Mutating a nanobody against a Salmonella ArsR family regulator

An isoleucine near the end of a helix lay at the heart of the site, its branched hydrocarbon side chain offering a natural resting place for nonpolar groups. It belonged to the target, an ArsR family transcriptional regulator from Salmonella enterica, and the binder was a 117-residue nanobody. All structures and binding effects here were computed rather than measured, and they may be mistaken.

The target sequence was: MRAIKLLNPHNMVKISNKVKKDMQVICRLLNENPTQIFAVKDISEITGMSVYKVRHALFMLEKHQRIKKYEDKKGARKYLRFSV

The starting nanobody was: QVQLQESGGGLVQPGGSLRLSCAASGFTFSIYPMRWYRQAPGEEREFVAFIRGFDGKTNYADSVKGRFTISRDNGKNTLYLQMNSLKPEDTAVYFCVARLPGGRNSWGQGTQVTVSS

Folding the sequences together gives this model.
């Protein structure tokens, strides 16, 4: 796994306080479990965030290079999972 | 290794109270949701109570709502179930359960609660 890079200052986009809070919750989960890879459903169940909020926060975290995204396939389905 | 150890069960008269404890180790207790389930002889396991780690939200089976209280002490890695106004139908083995990523469950061995006159 690649180490998570620090955010580049010119890539910093204004992030609403609501989205920042969601991102911080997910960061706490991932940082406290650095060897665990999480599906969106796992994060939703653990944190209580809706699937929509989890996906949005994960998108922002990946965009700012704070987390890694993994695409796995089982049968015809694609699964997205995430880690630091 | 995840370990869950329940304690506090016993024999109590109807209308009495008990407090169950579940000592947890081997995972980050403070962030994962925890549950109590129970199973009477010859019956399926029944959900009793839920508590989420991140916000402390609780939920209860209708049969115990208002009588049972789930709580957690993250400093002691301990889950609790306060059971008041106990009835004979509450007689069961009570299990502490952790839901871990990937849909995995970790169960304790259970503690017997018997409510009898």

Four binder residues initially gathered around that isoleucine, target Ile46: Tyr32 and Pro33 from CDR1, and Arg52 and Phe54 from CDR2. Binder Ile31 leaned on target Leu29. In CDR3, Pro101 lay against target Gln36, Phe38 and Asp42, and the backbone of Gly102 hydrogen-bonded to that aspartate. Each round mutated the parent, meaning the best design up to that point.

Round 1 made R52N and K57T, and next to the parent this variant was predicted to bind worse. Binder Arg52 had rested on target Ile46 and Gly48, while Lys57 had no lasting contact. The variant could not be placed reliably, so the contacts did not reveal which mutation was responsible.

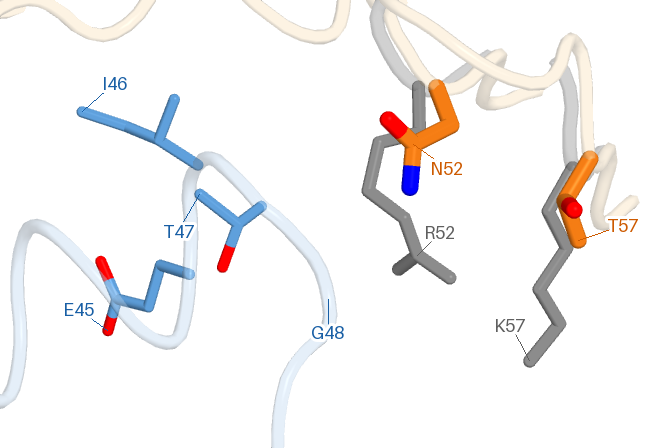
R52N and K57T overlaid on the parent's pose near target Ile46 and Gly48, with old side chains gray, new ones orange and target residues blue. The close-ups each come from a single predicted structure, whose polar contacts are dashed; the discussion ignores those that don't recur across predictions.

In round 2, the R52N and G103T variant was probably a weaker binder than the parent, by the prediction. Besides shortening residue 52, it put a branched side chain where binder Gly103 had only grazed target Asp42. No dependable binding geometry emerged.

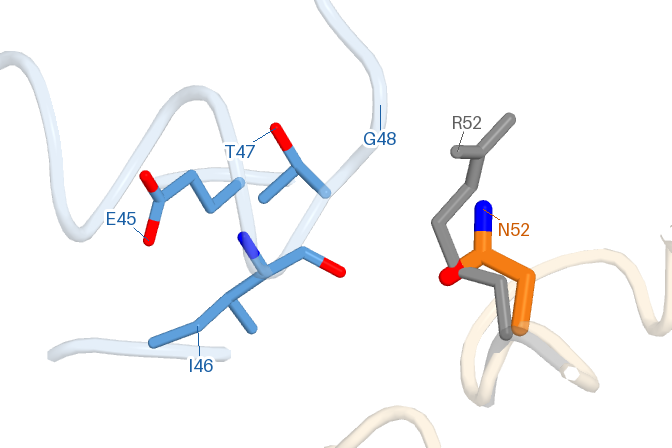
R52N overlaid on the parent's pose beside target Glu45 through Gly48.

With R52H and G103V in round 3, predicted binding deteriorated. Histidine lacks the reach of the arginine that had lain along target Ile46 and Gly48, and valine restricts a loop more than glycine does. Either might have mattered, but the pose was too uncertain to tell.

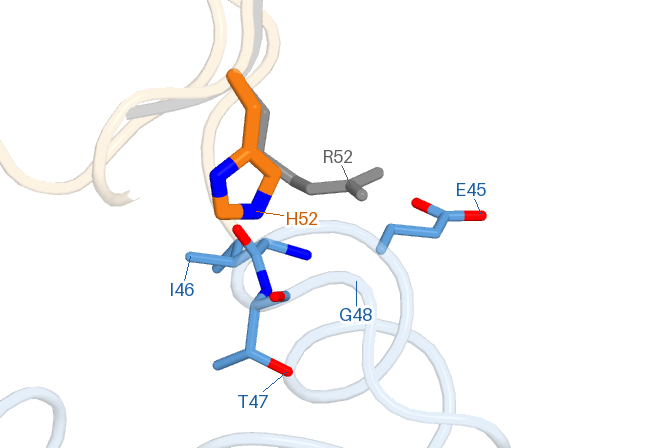
R52H overlaid on the parent's pose near target Ile46 and Gly48.

Introducing P33K and P101K in round 4 increased the predicted affinity. Binder Lys33 gave up the proline's contact with target Ile46. Lys101, however, still lay against target Phe38 and Asp42 and added hydrogen bonds to Gln36 and the Ile37 backbone, plausibly using its hydrocarbon stem for packing and its amine as a donor. Binder Thr28 also bonded to target Gln36, and binder Ile31 picked up target Phe38 and Ile46. The effects could not be separated, and both lysines passed into the new parent.

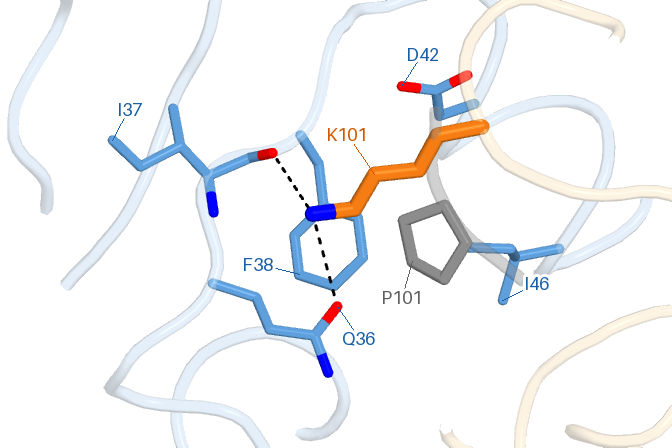
P101K among target Gln36, Ile37, Phe38, Asp42 and Ile46.

Round 5 brought I31Y and K101W, and modelled engagement of the target waned sharply. Binder Ile31 had nestled among target Asn33, Phe38 and Ile46, and Lys101 had also touched Phe38. Two large rings may have crowded that shared patch, although there was no trustworthy pose to check.

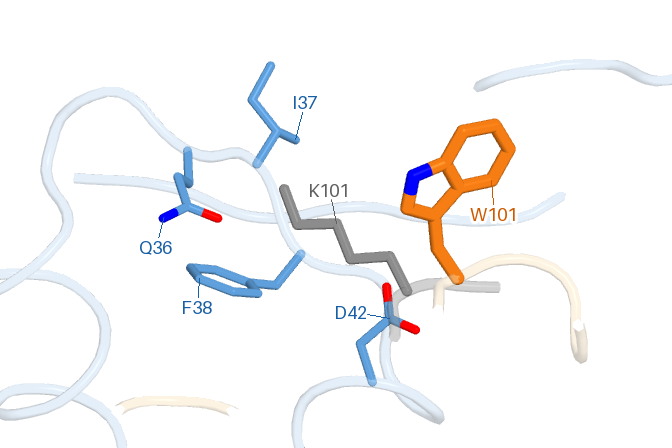
K101W overlaid on the parent's pose near target Gln36, Ile37, Phe38 and Asp42.

The K33M and K57T variant of round 6 was predicted to bind better than the parent. Where Lys33 had found no steady partner, binder Met33 made a backbone-to-backbone hydrogen bond with target Ile46 and packed against Gly48. A flexible, uncharged side chain probably suited this close approach to the target's main chain. Residue 57 made no steady contact before or after.

The pose also moved. Binder Thr28 traded target Gln36 for Glu32, Tyr32 gained target Leu29, and Ile31 left target Phe38 and Ile46 to sit on Arg28 and Leu29. This variant became the parent.

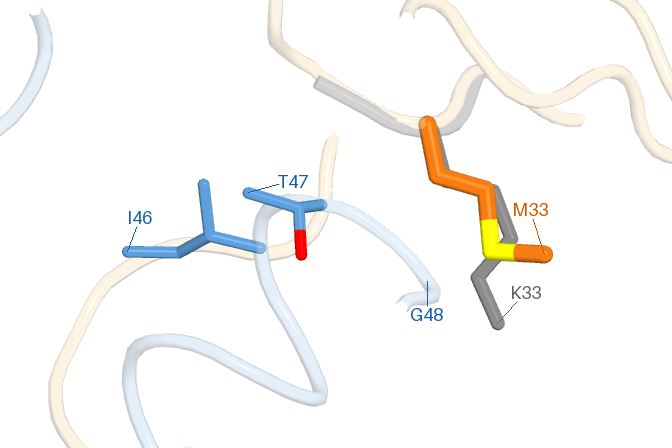
K33M beside target Ile46, Thr47 and Gly48, with the old binder overlaid on the new pose.

Versus that parent, the K101W and G102Y variant of round 7 was expected to be much the weaker binder. Binder Trp101 lay against target Asn33, Gln36 and Phe38 but lacked the lysine's bond to the Ile37 backbone. Tyr102 merely brushed target Gln36, and the glycine's backbone bond to target Asp42 was gone. Added aromatic surface apparently did not repay the lost hydrogen bonds.

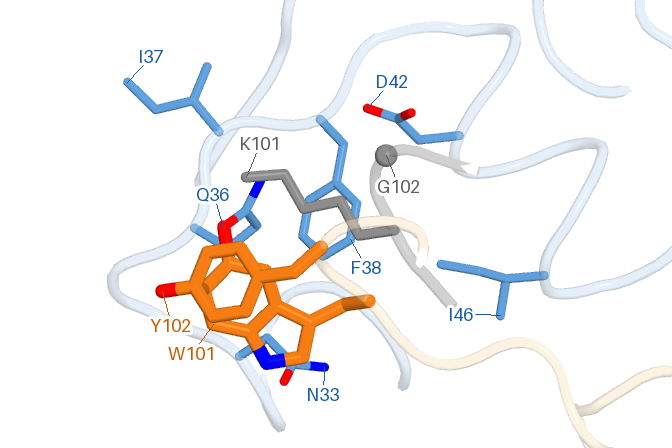
K101W and G102Y near target Asn33, Gln36, Phe38 and Asp42.

Round 8 combined I31T and Y32F, and computed binding deteriorated. Binder Thr31 kept target Arg28 and Leu29 and added Val25, while Phe32 touched target Leu29 and Ile46 just as tyrosine had. The contacts alone did not explain the decline, though threonine's hydroxyl may have been a poor match for a largely greasy helix face.

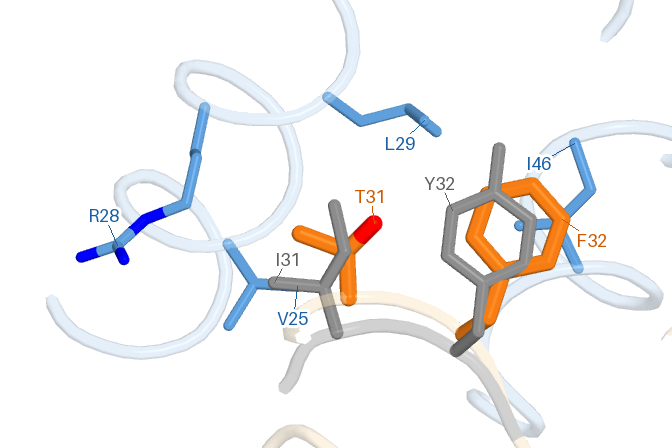
I31T and Y32F with target Val25, Arg28, Leu29 and Ile46.

Introducing Y32W and M33Y in round 9 greatly decreased the predicted affinity. These neighboring binder residues had covered target Leu29, Ile46 and Gly48 and supplied the main-chain bond to Ile46. The variant had no convincing pose, perhaps because bigger rings could not fit where the two backbones met.

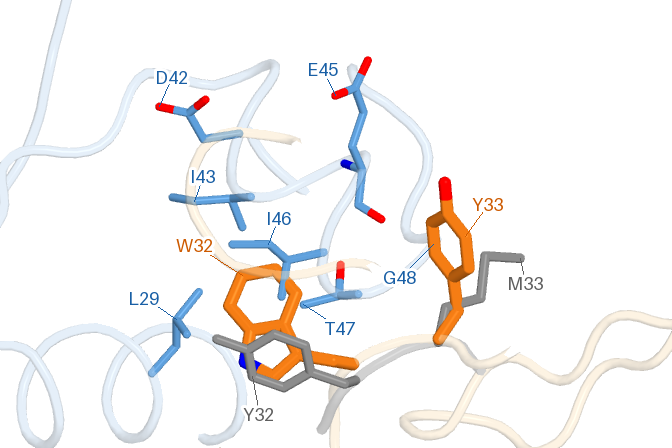
Y32W and M33Y overlaid on the parent's pose near target Leu29, Ile46 and Gly48.

With I31T and F54L in round 10, predicted engagement fell steeply. Binder Thr31 touched target Val25 and Arg28 but lost Leu29, and residue 54 moved from target Met49 to Lys21 and Val25. Both mutations shrank hydrophobic side chains, a likely cost that a new bond from binder Arg52 to the target Gly48 backbone did not offset.

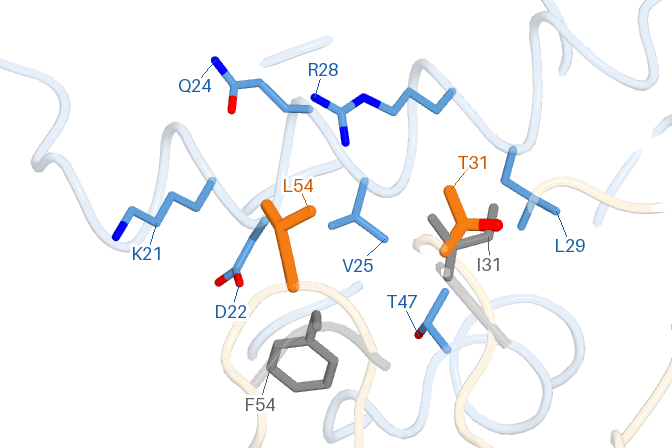
F54L and I31T near target Lys21, Val25, Arg28 and Leu29.

Round 11 made T28S and F54M, and the variant was modelled as binding worse than the parent. Binder Ser28 kept the hydrogen bond to target Glu32 but, lacking threonine's methyl group, no longer packed against it. Met54 settled on target Val25 instead of Met49, and Arg52 again bonded to the target Gly48 backbone. Even conservative replacements seemed to sacrifice useful fit.

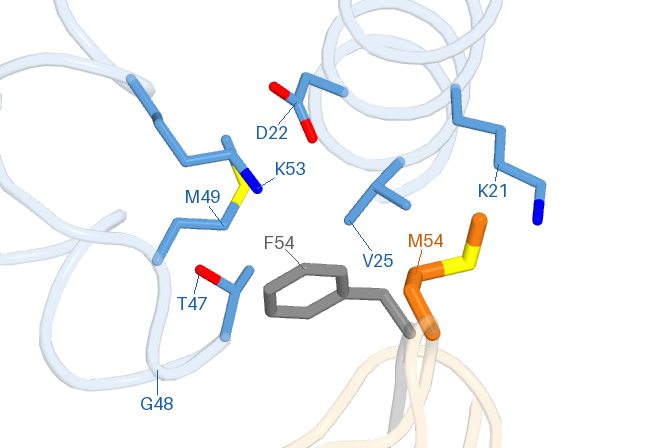
F54M with target Lys21, Val25, Met49 and Lys53.

The S30G and K101N variant of round 12 was predicted to be a weaker binder than the parent. Glycine removed the hydrogen bond from binder Ser30 to target Arg28. Asn101 stayed on target Phe38 and Asp42 but bonded to Gln36 instead of the Ile37 backbone. The pose shifted, undoing the CDR1 rearrangement of round 6 at binder residues 28, 31 and 32, which suggested that one or both lost bonds had helped hold it.

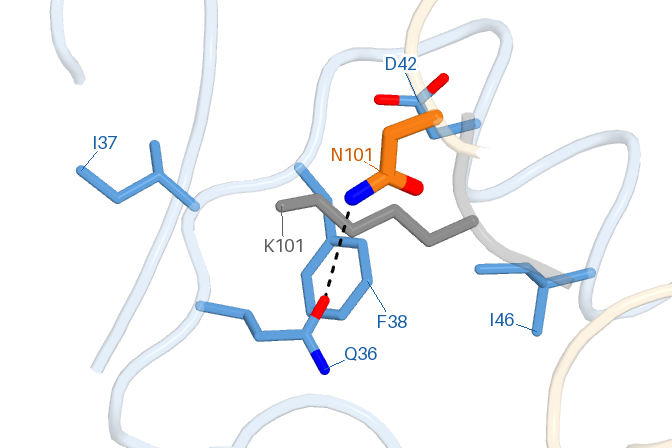
K101N among target Gln36, Ile37, Phe38 and Asp42.

For I31T and L100P in round 13, computed binding deteriorated badly. Binder Ile31 had rested on target Arg28 and Leu29, whereas Leu100 had scarcely reached target Ile46. Proline might have distorted CDR3 while threonine made CDR1 less hydrophobic, but no reliable pose was available to support this.

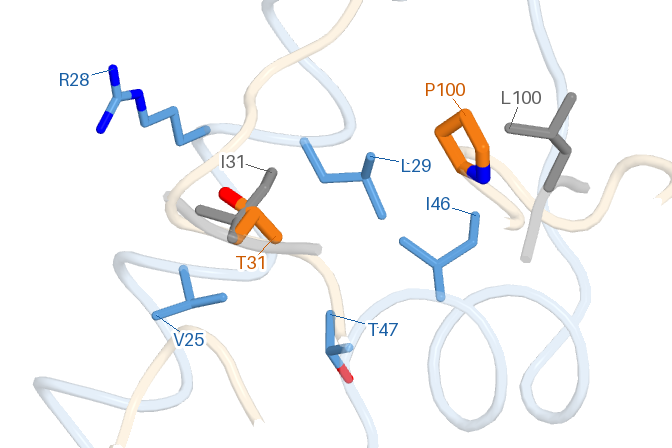
I31T and L100P overlaid on the parent's pose near target Arg28, Leu29 and Ile46.

Introducing M33I and R52Q in round 14 decreased the predicted affinity. Binder Ile33 preserved the main-chain bond to target Ile46 and touched Thr47 as well as Gly48. Gln52 replaced the arginine's packing on target Gly48 with a hydrogen bond to its backbone. These reasonable contacts did not explain the result, but binder Tyr32 lost target Leu29, so the branched isoleucine may have nudged its neighbor.

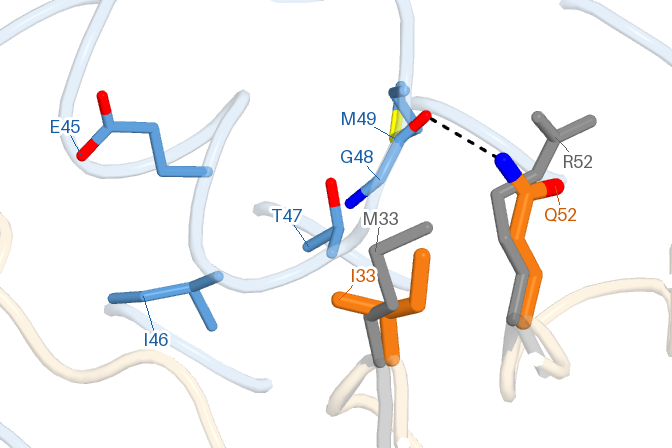
M33I and R52Q alongside target Glu45 through Met49.

Round 15 paired I31L with F54K, and modelled engagement waned markedly. Binder Leu31 retained target Arg28 and Leu29 and added Val25, and Arg52 gained the bond to the target Gly48 backbone. Lys54, however, gave up target Met49 and brought its positive charge close to target Arg28. Repulsion on top of lost aromatic packing was the likeliest explanation.

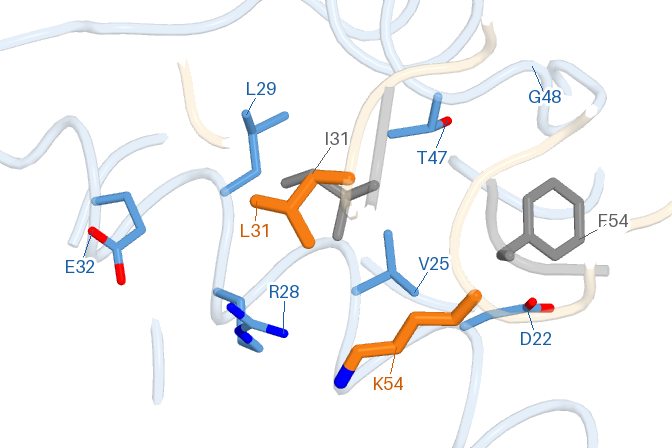
I31L and F54K near target Val25, Arg28 and Leu29.

Next to the parent, the R52N and K101P variant of round 16 was predicted to bind better. Binder Asn52 both packed on target Gly48 and hydrogen-bonded to its backbone, a good use of a short amide. The restored Pro101 lay against target Asn33, Phe38 and Ile46, and binder Arg99 also reached Ile46. This closer gathering around the isoleucine apparently outweighed the loss of CDR3's bonds to target Ile37 and Asp42 and of binder Thr28's packing on target Glu32. Both mutations were carried forward.

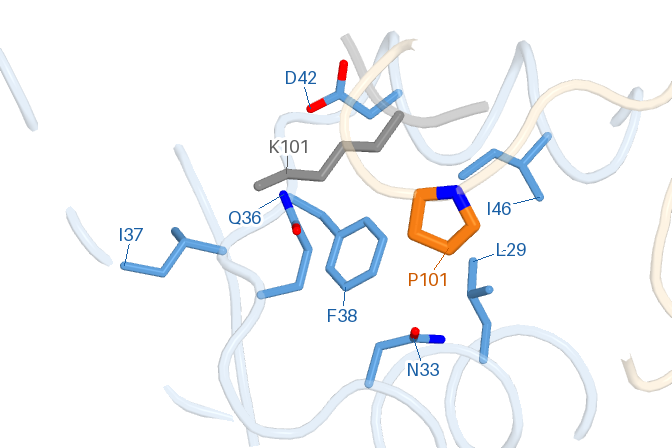
K101P with target Asn33, Phe38, Asp42 and Ile46.

In round 17, the T28W and D55N variant was expected to be a far weaker binder than the parent. Binder Thr28 had touched target Arg28 and bonded to Glu32, but tryptophan found no steady partner. Residue 55, previously without a steady contact, only skimmed target Ile46 and Thr47. The pose shifted, and binder Ile31 lost target Val25, Arg28 and Leu29. The bulky ring probably pried CDR1 off that helix, and new contacts at binder residues 33, 52 and 54 did not compensate.

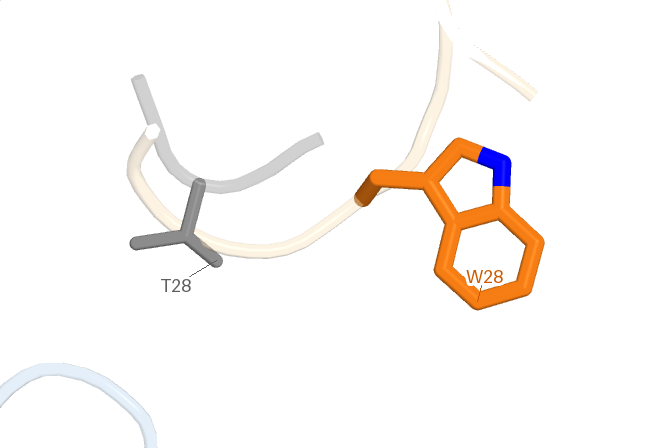
T28W with the old binder overlaid on the new pose and no target residue near enough to draw.

The best design was therefore the round 16 variant, predicted to bind far better than the start, with a confidently modelled interface. Its sequence was: QVQLQESGGGLVQPGGSLRLSCAASGFTFSIYMMRWYRQAPGEEREFVAFINGFDGTTNYADSVKGRFTISRDNGKNTLYLQMNSLKPEDTAVYFCVARLPGGRNSWGQGTQVTVSS

It differed from the start only by P33M, R52N and K57T. The latter two together had lowered predicted binding in round 1, so that comparison isolated P33M as the decisive difference in this background. Proline lacks a backbone NH and constrains its loop, and replacing it may have allowed the main-chain bond to target Ile46. The side chain seemed to matter too, since Lys33 had not made that bond.

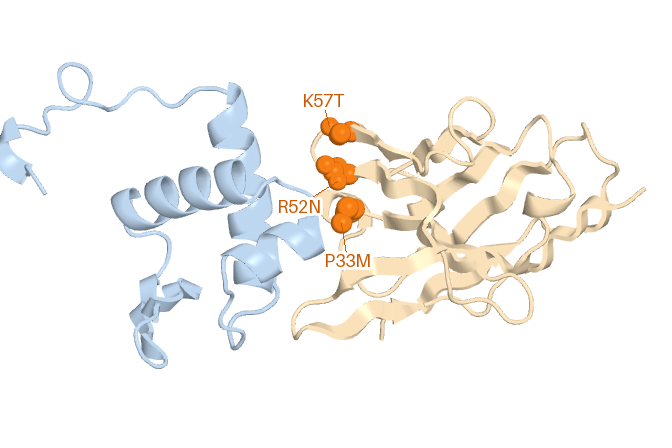
The final complex, with the target pale blue, the binder pale orange and side chains that differ from the start as orange spheres.

Overall, the predictions favored a binder that surrounded target Ile46 and paired with the nearby backbone. That meant a flexible, nonpolar Met33, a short amide at 52 to meet target Gly48 once that methionine was present, and Tyr32, Arg99 and Pro101 against the isoleucine, with Arg99 also forming a salt bridge to target Glu45. Along the other helix, they favored a small hydroxyl-bearing Thr28 for target Glu32 and a hydrophobic Ile31 for target Val25, Arg28 and Leu29. At binder position 54 they favored phenylalanine, which packed on target Met49 and Lys53 while its backbone bonded to Lys21.

The changes to avoid, all judged from paired mutations, were bulkier aromatics at binder positions 28, 31 to 33, 101 and 102, threonine at 31, proline at 100, and nonaromatic replacements at 54, especially a positive charge near target Arg28.